Q: The target is an acyl carrier protein from an Acidobacteriota bacterium. The binding site centres on a serine that, in this protein family, carries the phosphopantetheine arm.
Target sequence: MTPTQETIRQTLAPMALAPLPDDEEVSLFEAGVLDSFGLLEAIARLETAFGVKVPDADLVPRRFETLGKIERYFESRRSVAAG
Starting nanobody sequence: QVQLQESGGGLVAAGGSLRLSCAASGNIDRFLAMGWYRQAPGKERELVASILNEELINYADSVKGRFTISRDNAKNTVYLAMASLKPEDTAVYYCAATVTPSGGGGYYVSDSKQYWGQGTQVTVSS

The predicted pose of the binder on its target:
Amino acid sequence: MTPTQETIRQTLAPMALAPLPDDEEVSLFEAGVLDSFGLLEAIARLETAFGVKVPDADLVPRRFETLGKIERYFESRRSVAAG
Amino acid sequence: QVQLQESGGGLVAAGGSLRLSCAASGNIDRFLAMGWYRQAPGKERELVASILNEELINYADSVKGRFTISRDNAKNTVYLAMASLKPEDTAVYYCAATVTPSGGGGYYVSDSKQYWGQGTQVTVSS
Repeated sequence: MTPTQETIRQTLAPMALAPLPDDEEVSLFEAGVLDSFGLLEAIARLETAFGVKVPDADLVPRRFETLGKIERYFESRRSVAAG
Repeated sequence: QVQLQESGGGLVAAGGSLRLSCAASGNIDRFLAMGWYRQAPGKERELVASILNEELINYADSVKGRFTISRDNAKNTVYLAMASLKPEDTAVYYCAATVTPSGGGGYYVSDSKQYWGQGTQVTVSS
């Protein structure tokens, strides 16, 4: 498990409505972990955890629906922010 | 600020239908999420239906196939069409929305705020 994925799991676990899946590619919505409003709160907490702001134009539900996709998003944002 | 106003609640016989509306007004640039919660007497508020960024729709398992959420962007309004109503659907229904404010301060998800309506009563008689 990468440090990024570990941070994501620790940030989301307190607000999850069901246990976080071990499989990073499981839909958090289908697993009942988050609803739509929960995802927005999750993103806000992850912004703080990573020191990265998420533009509202980047809010496309399929981009954030799994733990793996969230990890890939925040890793890409750190690369862009460094530029 | 933002105000949400629900309408369309009332008394209906089991098996009947209602359509709830929620009109939003105030300092709004974008809706990031819109949805409906409900609270029955003695129970906690629960999500009924939501739309994330016009694309992802979620329903509570108890209402799937009977309720449909939709929105009209031109009127800043979200709807909940409720069919095949059951007595257990009796509750106060609350509109919720997470919005970014107009005026240049709402570029990021963390700039958004969640607002609630005052609620509309739905009563389903057996």
What surrounds that serine, and how does the nanobody meet it?

A: The serine is S36, at the start of a helix, with F37 beside it and the greasy L39, L40 and I43 further along. Acidic D35, E41 and E47 lie close by, and a second stretch supplies K53, V54, D56, L59 and P61. In the starting model, the binder's S50 and N58 hydrogen-bond to S36, while its A33, Y37 and A96 rest against F37. Numbering simply runs along each chain. Both the structures and the effects described here are calculated from modelled interfaces; no experiment has tested them.

Q: The starting nanobody is the first baseline. Take R30F, Y107P and Y108L together. R30, in CDR1, forms a salt bridge with the target's D56. In CDR3, Y107 shares a backbone hydrogen bond with D56, and Y108 covers K53, V54 and P55. How does this variant look for binding?

A: Poor; predicted binding deteriorates, and the baseline stays. F30 still touches D56 but has no charge to pair with it, P107 keeps the backbone bond, and L108 loses V54. The missing salt bridge may contribute, though three changes share the result.

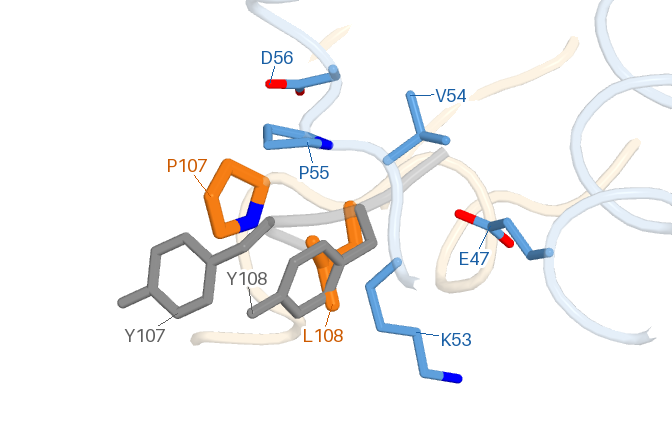
Close-up of Y108L and Y107P near the target's K53, V54 and D56, with old side chains gray, new ones orange and target residues blue. In every panel, a dashed line is a polar contact in that particular model; the text counts only contacts that most of the models share.

Q: Next, R30N, L32I and A33F, all in CDR1. L32 sits against the target's L40, D56 and L59, and A33 against F37. What does this variant do to the interaction?

A: It is predicted to loosen it severely, so the baseline stays. The model gives no dependable placement, so the new contacts can't be read. One possible reason is size: F33 is far bulkier than the alanine that fits beside F37.

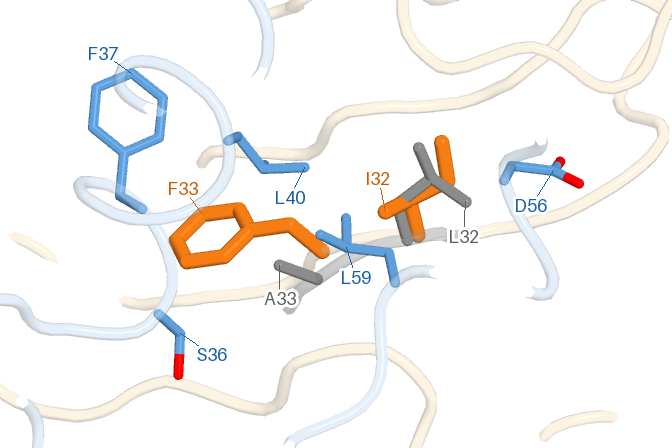
Close-up of L32I and A33F near the target's F37, L40 and L59.

Q: Would swapping the baseline for L32Y, A33L and V109G improve the design? V109, in CDR3, touches the target's L40, I43 and V54 and shares a backbone hydrogen bond with V54.

A: No, the prediction is a large setback, and the baseline is unchanged. Again the binder has no reliable position. G109 has no side chain to cover L40 and I43, which may matter, but the changes at 32 and 33 are not separated from it.

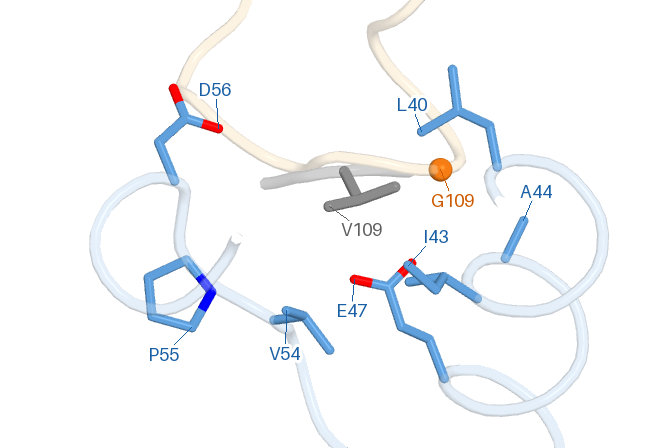
Close-up of V109G near the target's L40, I43 and V54.

Q: Now G35A, S50E and L52Q. G35 only just reaches the target's F37. In CDR2, S50 hydrogen-bonds to S36 and touches F37, and L52 lies over S36, L40 and P61. Is binding higher or lower?

A: Much lower, by prediction, and the baseline holds. No trustworthy interface emerges. E50 would bring a negative charge to a site that already has acidic D35 nearby, a plausible source of trouble, though Q52 is also a poor match for greasy neighbours.

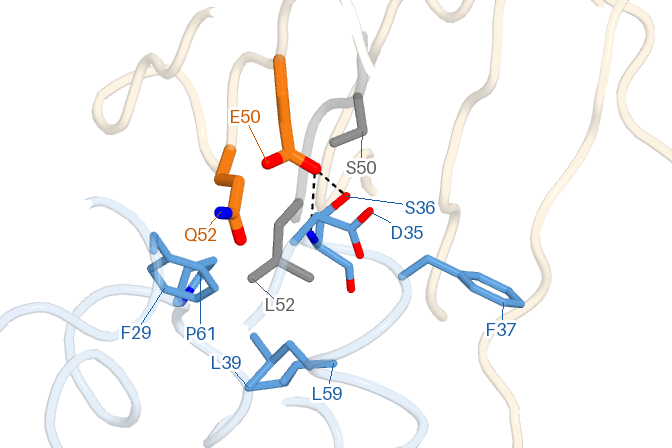
Close-up of L52Q and S50E near the target's S36, F37 and P61.

Q: Take T98V, Y108R and Q114L, all in CDR3. T98 touches the target's F37 and L40, Q114 touches F37, and Y108 covers K53, V54 and P55. How does it look?

A: Poor; binding is expected to weaken, and the baseline remains. V98 and L114 keep their old contacts, but R108 finds no lasting partner. The backbone hydrogen bonds from Y107 to D56 and from V109 to V54 also disappear. Losing the aromatic cover at 108 is the likeliest reason.

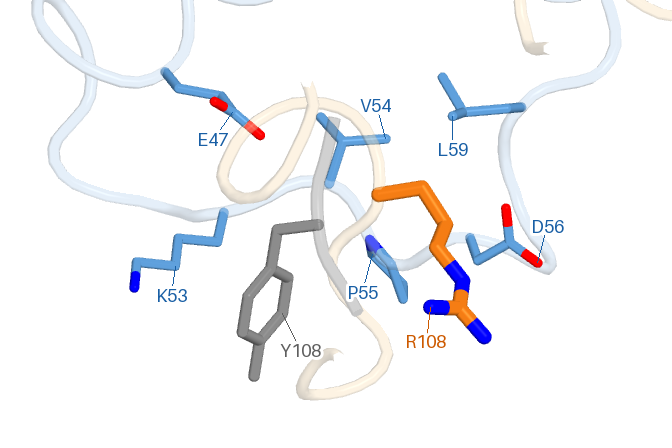
Close-up of Y108R near the target's K53, V54 and P55.

Q: What about L52F, Y108N and V109I, given that L52 covers S36, L40 and P61, Y108 covers K53, V54 and P55, and V109 reaches L40, I43 and V54?

A: The interaction is predicted to loosen, so the baseline stays. F52 keeps its neighbours and adds L39, and I109 slides onto L40, I43, A44 and E47. But N108 holds only K53, and three hydrogen bonds vanish: Y107 to D56, V109 to V54 and S110 to E47. The small, polar N108 probably covers too little, though its effect isn't isolated.

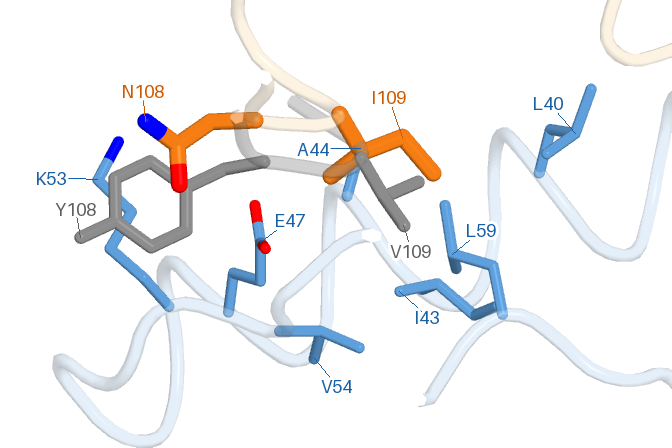
Close-up of V109I and Y108N near the target's L40, I43, E47 and K53.

Q: Would G35A, V109T and S110Y be a better design than the baseline? G35 hardly meets F37, V109 sits by L40, I43 and V54, and S110 hydrogen-bonds to the target's E47 and K53.

A: No, a large setback is predicted, with the baseline unchanged. The model can't settle on a placement, so there are no contacts to interpret. T109 is more polar than valine and may suit L40 and I43 less well, but either other change could be responsible.

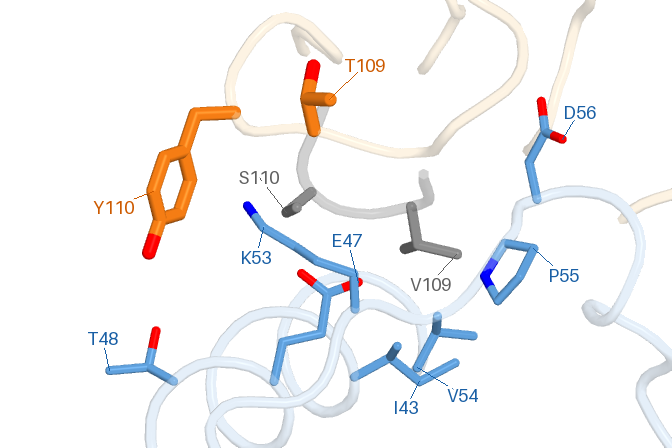
Close-up of V109T and S110Y, laid onto the earlier design's pose, near the target's I43, E47, K53 and V54.

Q: Now A96Y, Y108R and S110R. A96 touches the target's F37, Y108 covers K53, V54 and P55, and S110 hydrogen-bonds to E47 and K53. Is binding higher or lower?

A: Lower, according to the prediction, so the baseline stays. Y96 still meets F37, R110 lies against E47, and R108 forms a salt bridge with D56. However, R30 loses its own salt bridge there, and the backbone bonds of Y107 and V109 go too. The charge pairing seems to have been moved rather than added.

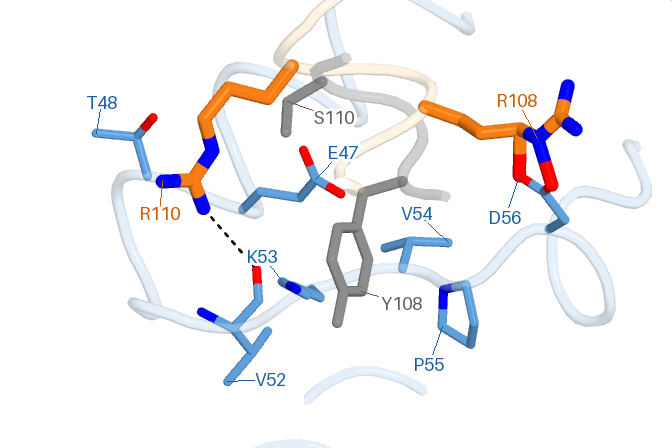
Close-up of Y108R and S110R near the target's E47, K53 and D56.

Q: Next, M34N and G35V in CDR1. Both old residues only graze the target's F37. How does this variant look?

A: Unremarkable, with predicted binding about the same, and the baseline is kept. N34 comes near S36 and V35 now rests on F37. S50 trades its bond to the S36 side chain for one to the S36 backbone and leaves F37, as does L47. N53 switches from the backbone of L59 to that of D56 as well. Gains and losses appear to cancel.

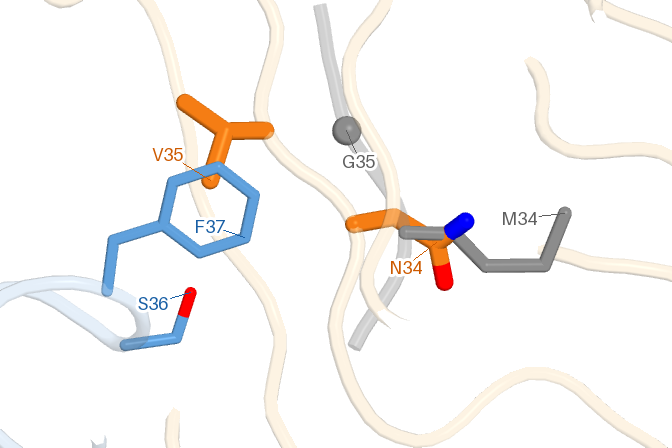
Close-up of G35V and M34N near the target's S36 and F37.

Q: What do N53D in CDR2 and G106D in CDR3 do? N53 hydrogen-bonds to the backbone of the target's L59, and G106 is just within reach of D56.

A: They are predicted to tighten the interaction, so both carry forward into a new baseline. D53 gives up the bond to L59 and rests on P61, while D106 has no lasting contact. Nearby, L52 gains L59, N58 gains D35, and the backbone of L56 now hydrogen-bonds to S36. The new aspartates' own contacts don't explain the gain; the neighbours' shifts may.

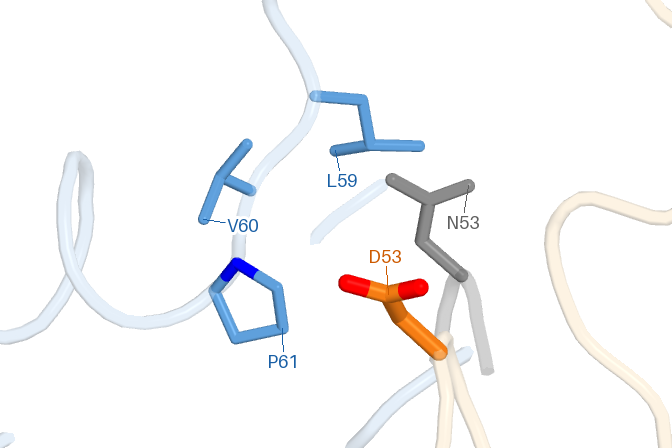
Close-up of N53D near the target's L59, V60 and P61.

Q: On that baseline, try L32G, A96M and V109L. L32 touches the target's L40 and L59, A96 touches F37, and V109 touches I43 and V54, with its backbone bond to V54. Is it an improvement?

A: No, a large setback is predicted, and the baseline stays. M96 keeps F37, and L109 spreads over L40, I43, A44 and L59 but loses the V54 bond. G32 has almost nothing left against L40. Removing that greasy side chain is a likely cause, though not a proven one.

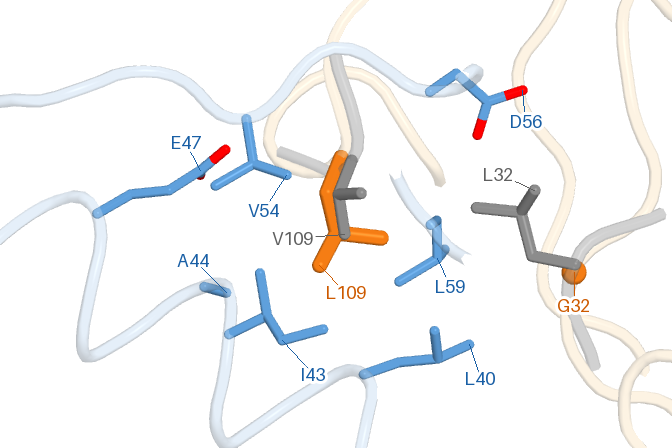
Close-up of V109L and L32G near the target's L40, I43, V54 and L59.

Q: Then S50T, T98P and Y108F. S50 hydrogen-bonds to the target's S36 and touches F37, T98 touches L40, and Y108 covers K53, V54 and P55. Higher or lower?

A: Much lower, by prediction, leaving the baseline in place. The model offers no dependable arrangement. F108 keeps the aromatic ring and loses only the hydroxyl, so the size of the fall isn't readily explained, and nothing separates the three changes.

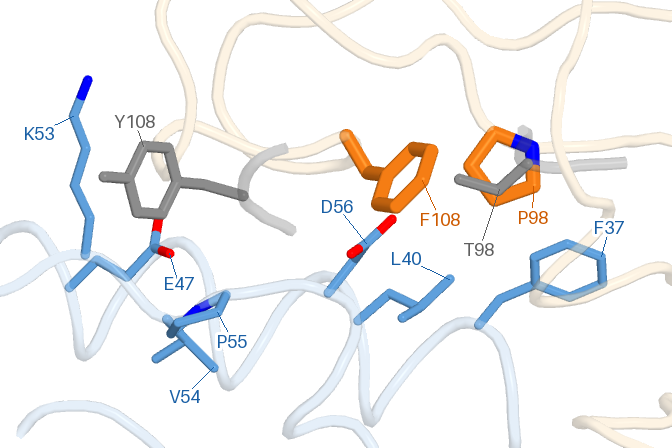
Close-up of Y108F and T98P, laid onto the earlier design's pose, near the target's L40, K53, V54 and P55.

Q: Consider F31V, E55Y and S110L. F31 has no lasting contact with the target, E55 is only marginally near P61 and R62, and S110 hydrogen-bonds to E47. How does it look?

A: Promising; predicted binding improves, and all three changes join the baseline. V31 is as idle as F31 was. Y55 covers F29, R62 and E65 and hydrogen-bonds to E65. L110 touches A44 and E47, and its backbone now bonds to E47. Y55's larger aromatic surface may help, as may L110; the variant doesn't divide the credit.

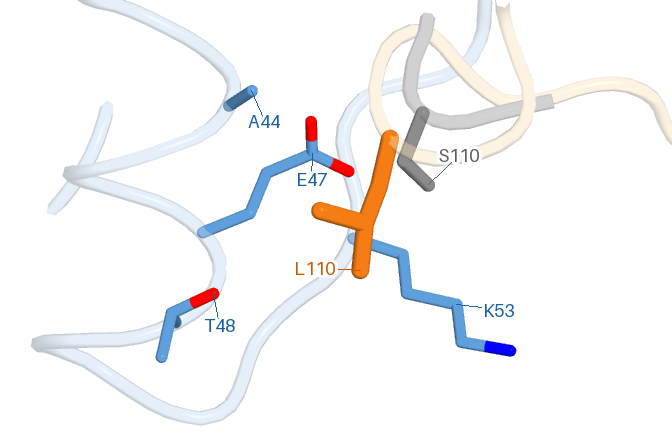
Close-up of S110L near the target's A44, E47 and K53.

Q: With those in place, what do A33Y, L52W and V109I do? A33 sits on the target's F37. L52 covers L40, L59 and P61, with a backbone hydrogen bond to S36. V109 touches I43 and V54, with a backbone bond to V54.

A: They are predicted to loosen the interaction, so the baseline stays. Y33, W52 and I109 all gain greasy contacts, yet the binder shifts as a whole. The backbone bonds to S36 and V54 are lost, along with R30's contact with D56 and Y37's with F37. Too much added bulk could explain the shift.

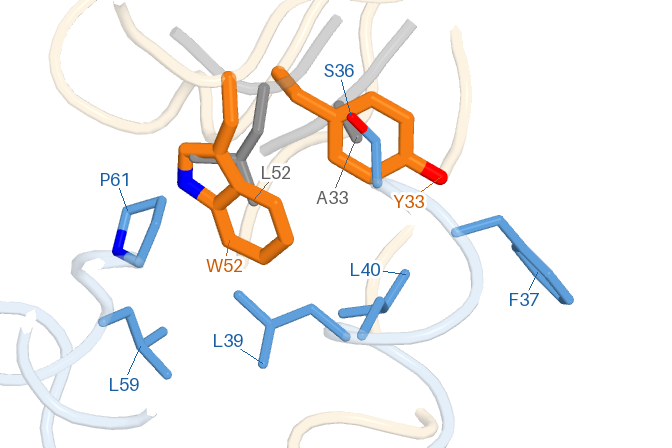
Close-up of L52W and A33Y near the target's S36, F37, L40 and P61.

Q: Would L52F, V109P and Q114K improve on that same baseline? Q114 only brushes the target's F37; L52 and V109 have the contacts just described.

A: Yes, an improvement is predicted, and all three carry forward. F52 keeps the backbone bond to S36 and adds S36 and L39 to its contacts. P109 leaves V54 for A44 and E47, and K114 rests on F37. R30 now hydrogen-bonds to the backbone of L59, and I51's backbone bonds to S36, although Y107's bond to D56 is lost. F52's broader greasy surface is a reasonable explanation, but not an isolated one.

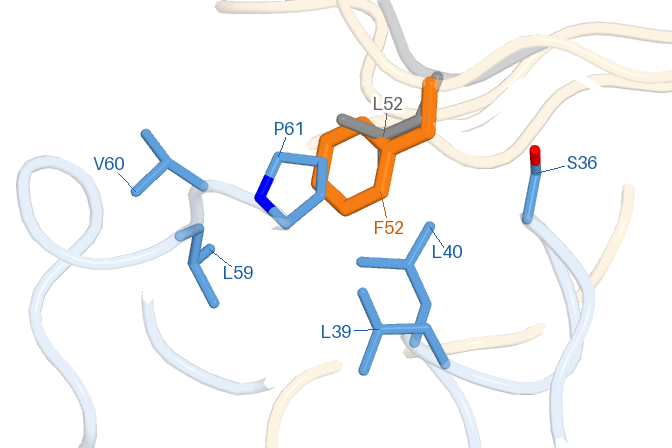
Close-up of L52F near the target's S36, L39, L40 and P61.

Q: From this newest baseline, take L32V, F52Q and L110Y. L32 touches the target's L40 and L59. F52 covers S36, L39, L40 and P61. L110 covers L40, I43, A44 and L59, with its backbone bonded to E47. Is binding higher or lower?

A: Much lower, in the prediction, and the baseline is kept. No believable interface forms. Q52 puts a polar side chain where F52 met mostly greasy residues, which may be costly, but the other two changes are also under suspicion.

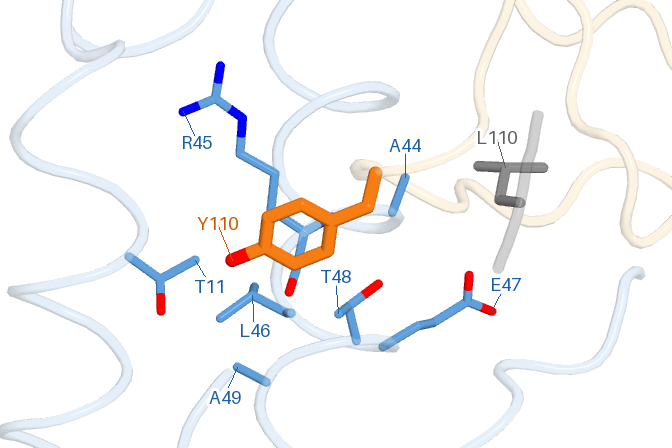
Close-up of L110Y, laid onto the earlier design's pose, near the target's A44, E47 and T48.

Q: And T100I with G105I, both in CDR3? T100 only skims the target's D56, and G105 has no lasting contact. How does that look?

A: Poor; binding is predicted to deteriorate, and the baseline stands. I100 just reaches D56 and L59, and I105 touches nothing. L47 regains D35 and F37, but T98 loses F37 and Y108 loses a hydrogen bond to the backbone of E47. That lost bond may matter; the isoleucines' own contacts explain little.

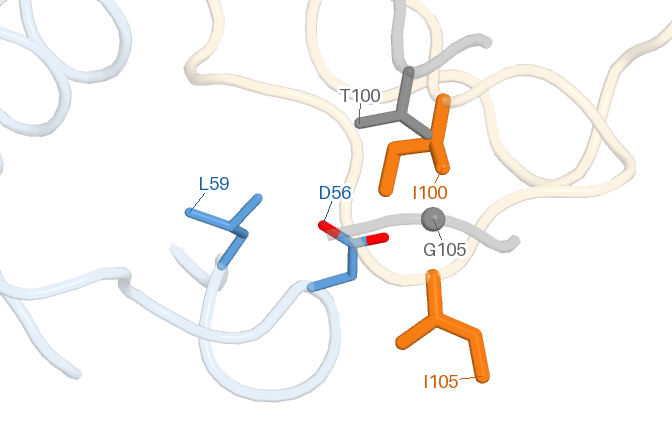
Close-up of T100I and G105I near the target's D56 and L59.

Q: Which design is best overall, and what does it contain?

A: The one that brought in L52F, V109P and Q114K. It also carries N53D, G106D, F31V, E55Y and S110L, and its predicted binding is far better than the starting nanobody's.
Best design sequence: QVQLQESGGGLVAAGGSLRLSCAASGNIDRVLAMGWYRQAPGKERELVASIFDEYLINYADSVKGRFTISRDNAKNTVYLAMASLKPEDTAVYYCAATVTPSGGGDYYPLDSKKYWGQGTQVTVSS

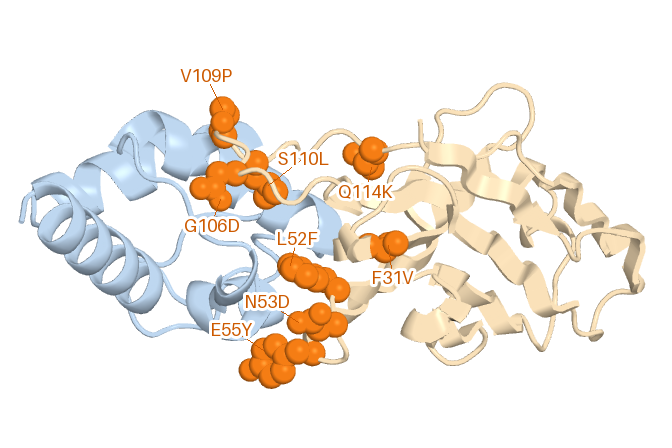
The whole final complex, with the target pale blue, the binder pale orange and the side chains that differ from the start as orange spheres.

Q: So what does this target want from a binder?

A: Around S36 and F37, the predictions favor small residues that fit closely: A33, S50 and A96. Larger replacements at 33 and 96 appear only in weaker variants, as does a negative charge at 50. Always, though, other changes came with them.

Over L40 and L59, they favor a greasy L32; isoleucine, valine, tyrosine and glycine there all sit in losing combinations. Position 52 wants a greasy side chain, and phenylalanine serves in the best design. It also appears in one weaker variant, so it is no guarantee. Glutamine and the bulkier tryptophan fare worse in company.

Toward F29, R62 and E65, an aromatic Y55 is favored. Along A44 and E47, P109 and L110 belong to the best design, while tyrosine or arginine at 110 does not do well. By K53, keeping Y108 is the safest reading: leucine, asparagine, arginine and phenylalanine all occur in losers. R30 is also worth keeping near D56 and L59, since neither phenylalanine nor asparagine is seen to succeed there.

D53 and D106 arrived together in a better design, but their contacts don't show why. The advice is to cover the greasy helix, keep the fit around S36 and F37 tight, and avoid bulk at 33, polarity at 52 and extra negative charge at 50.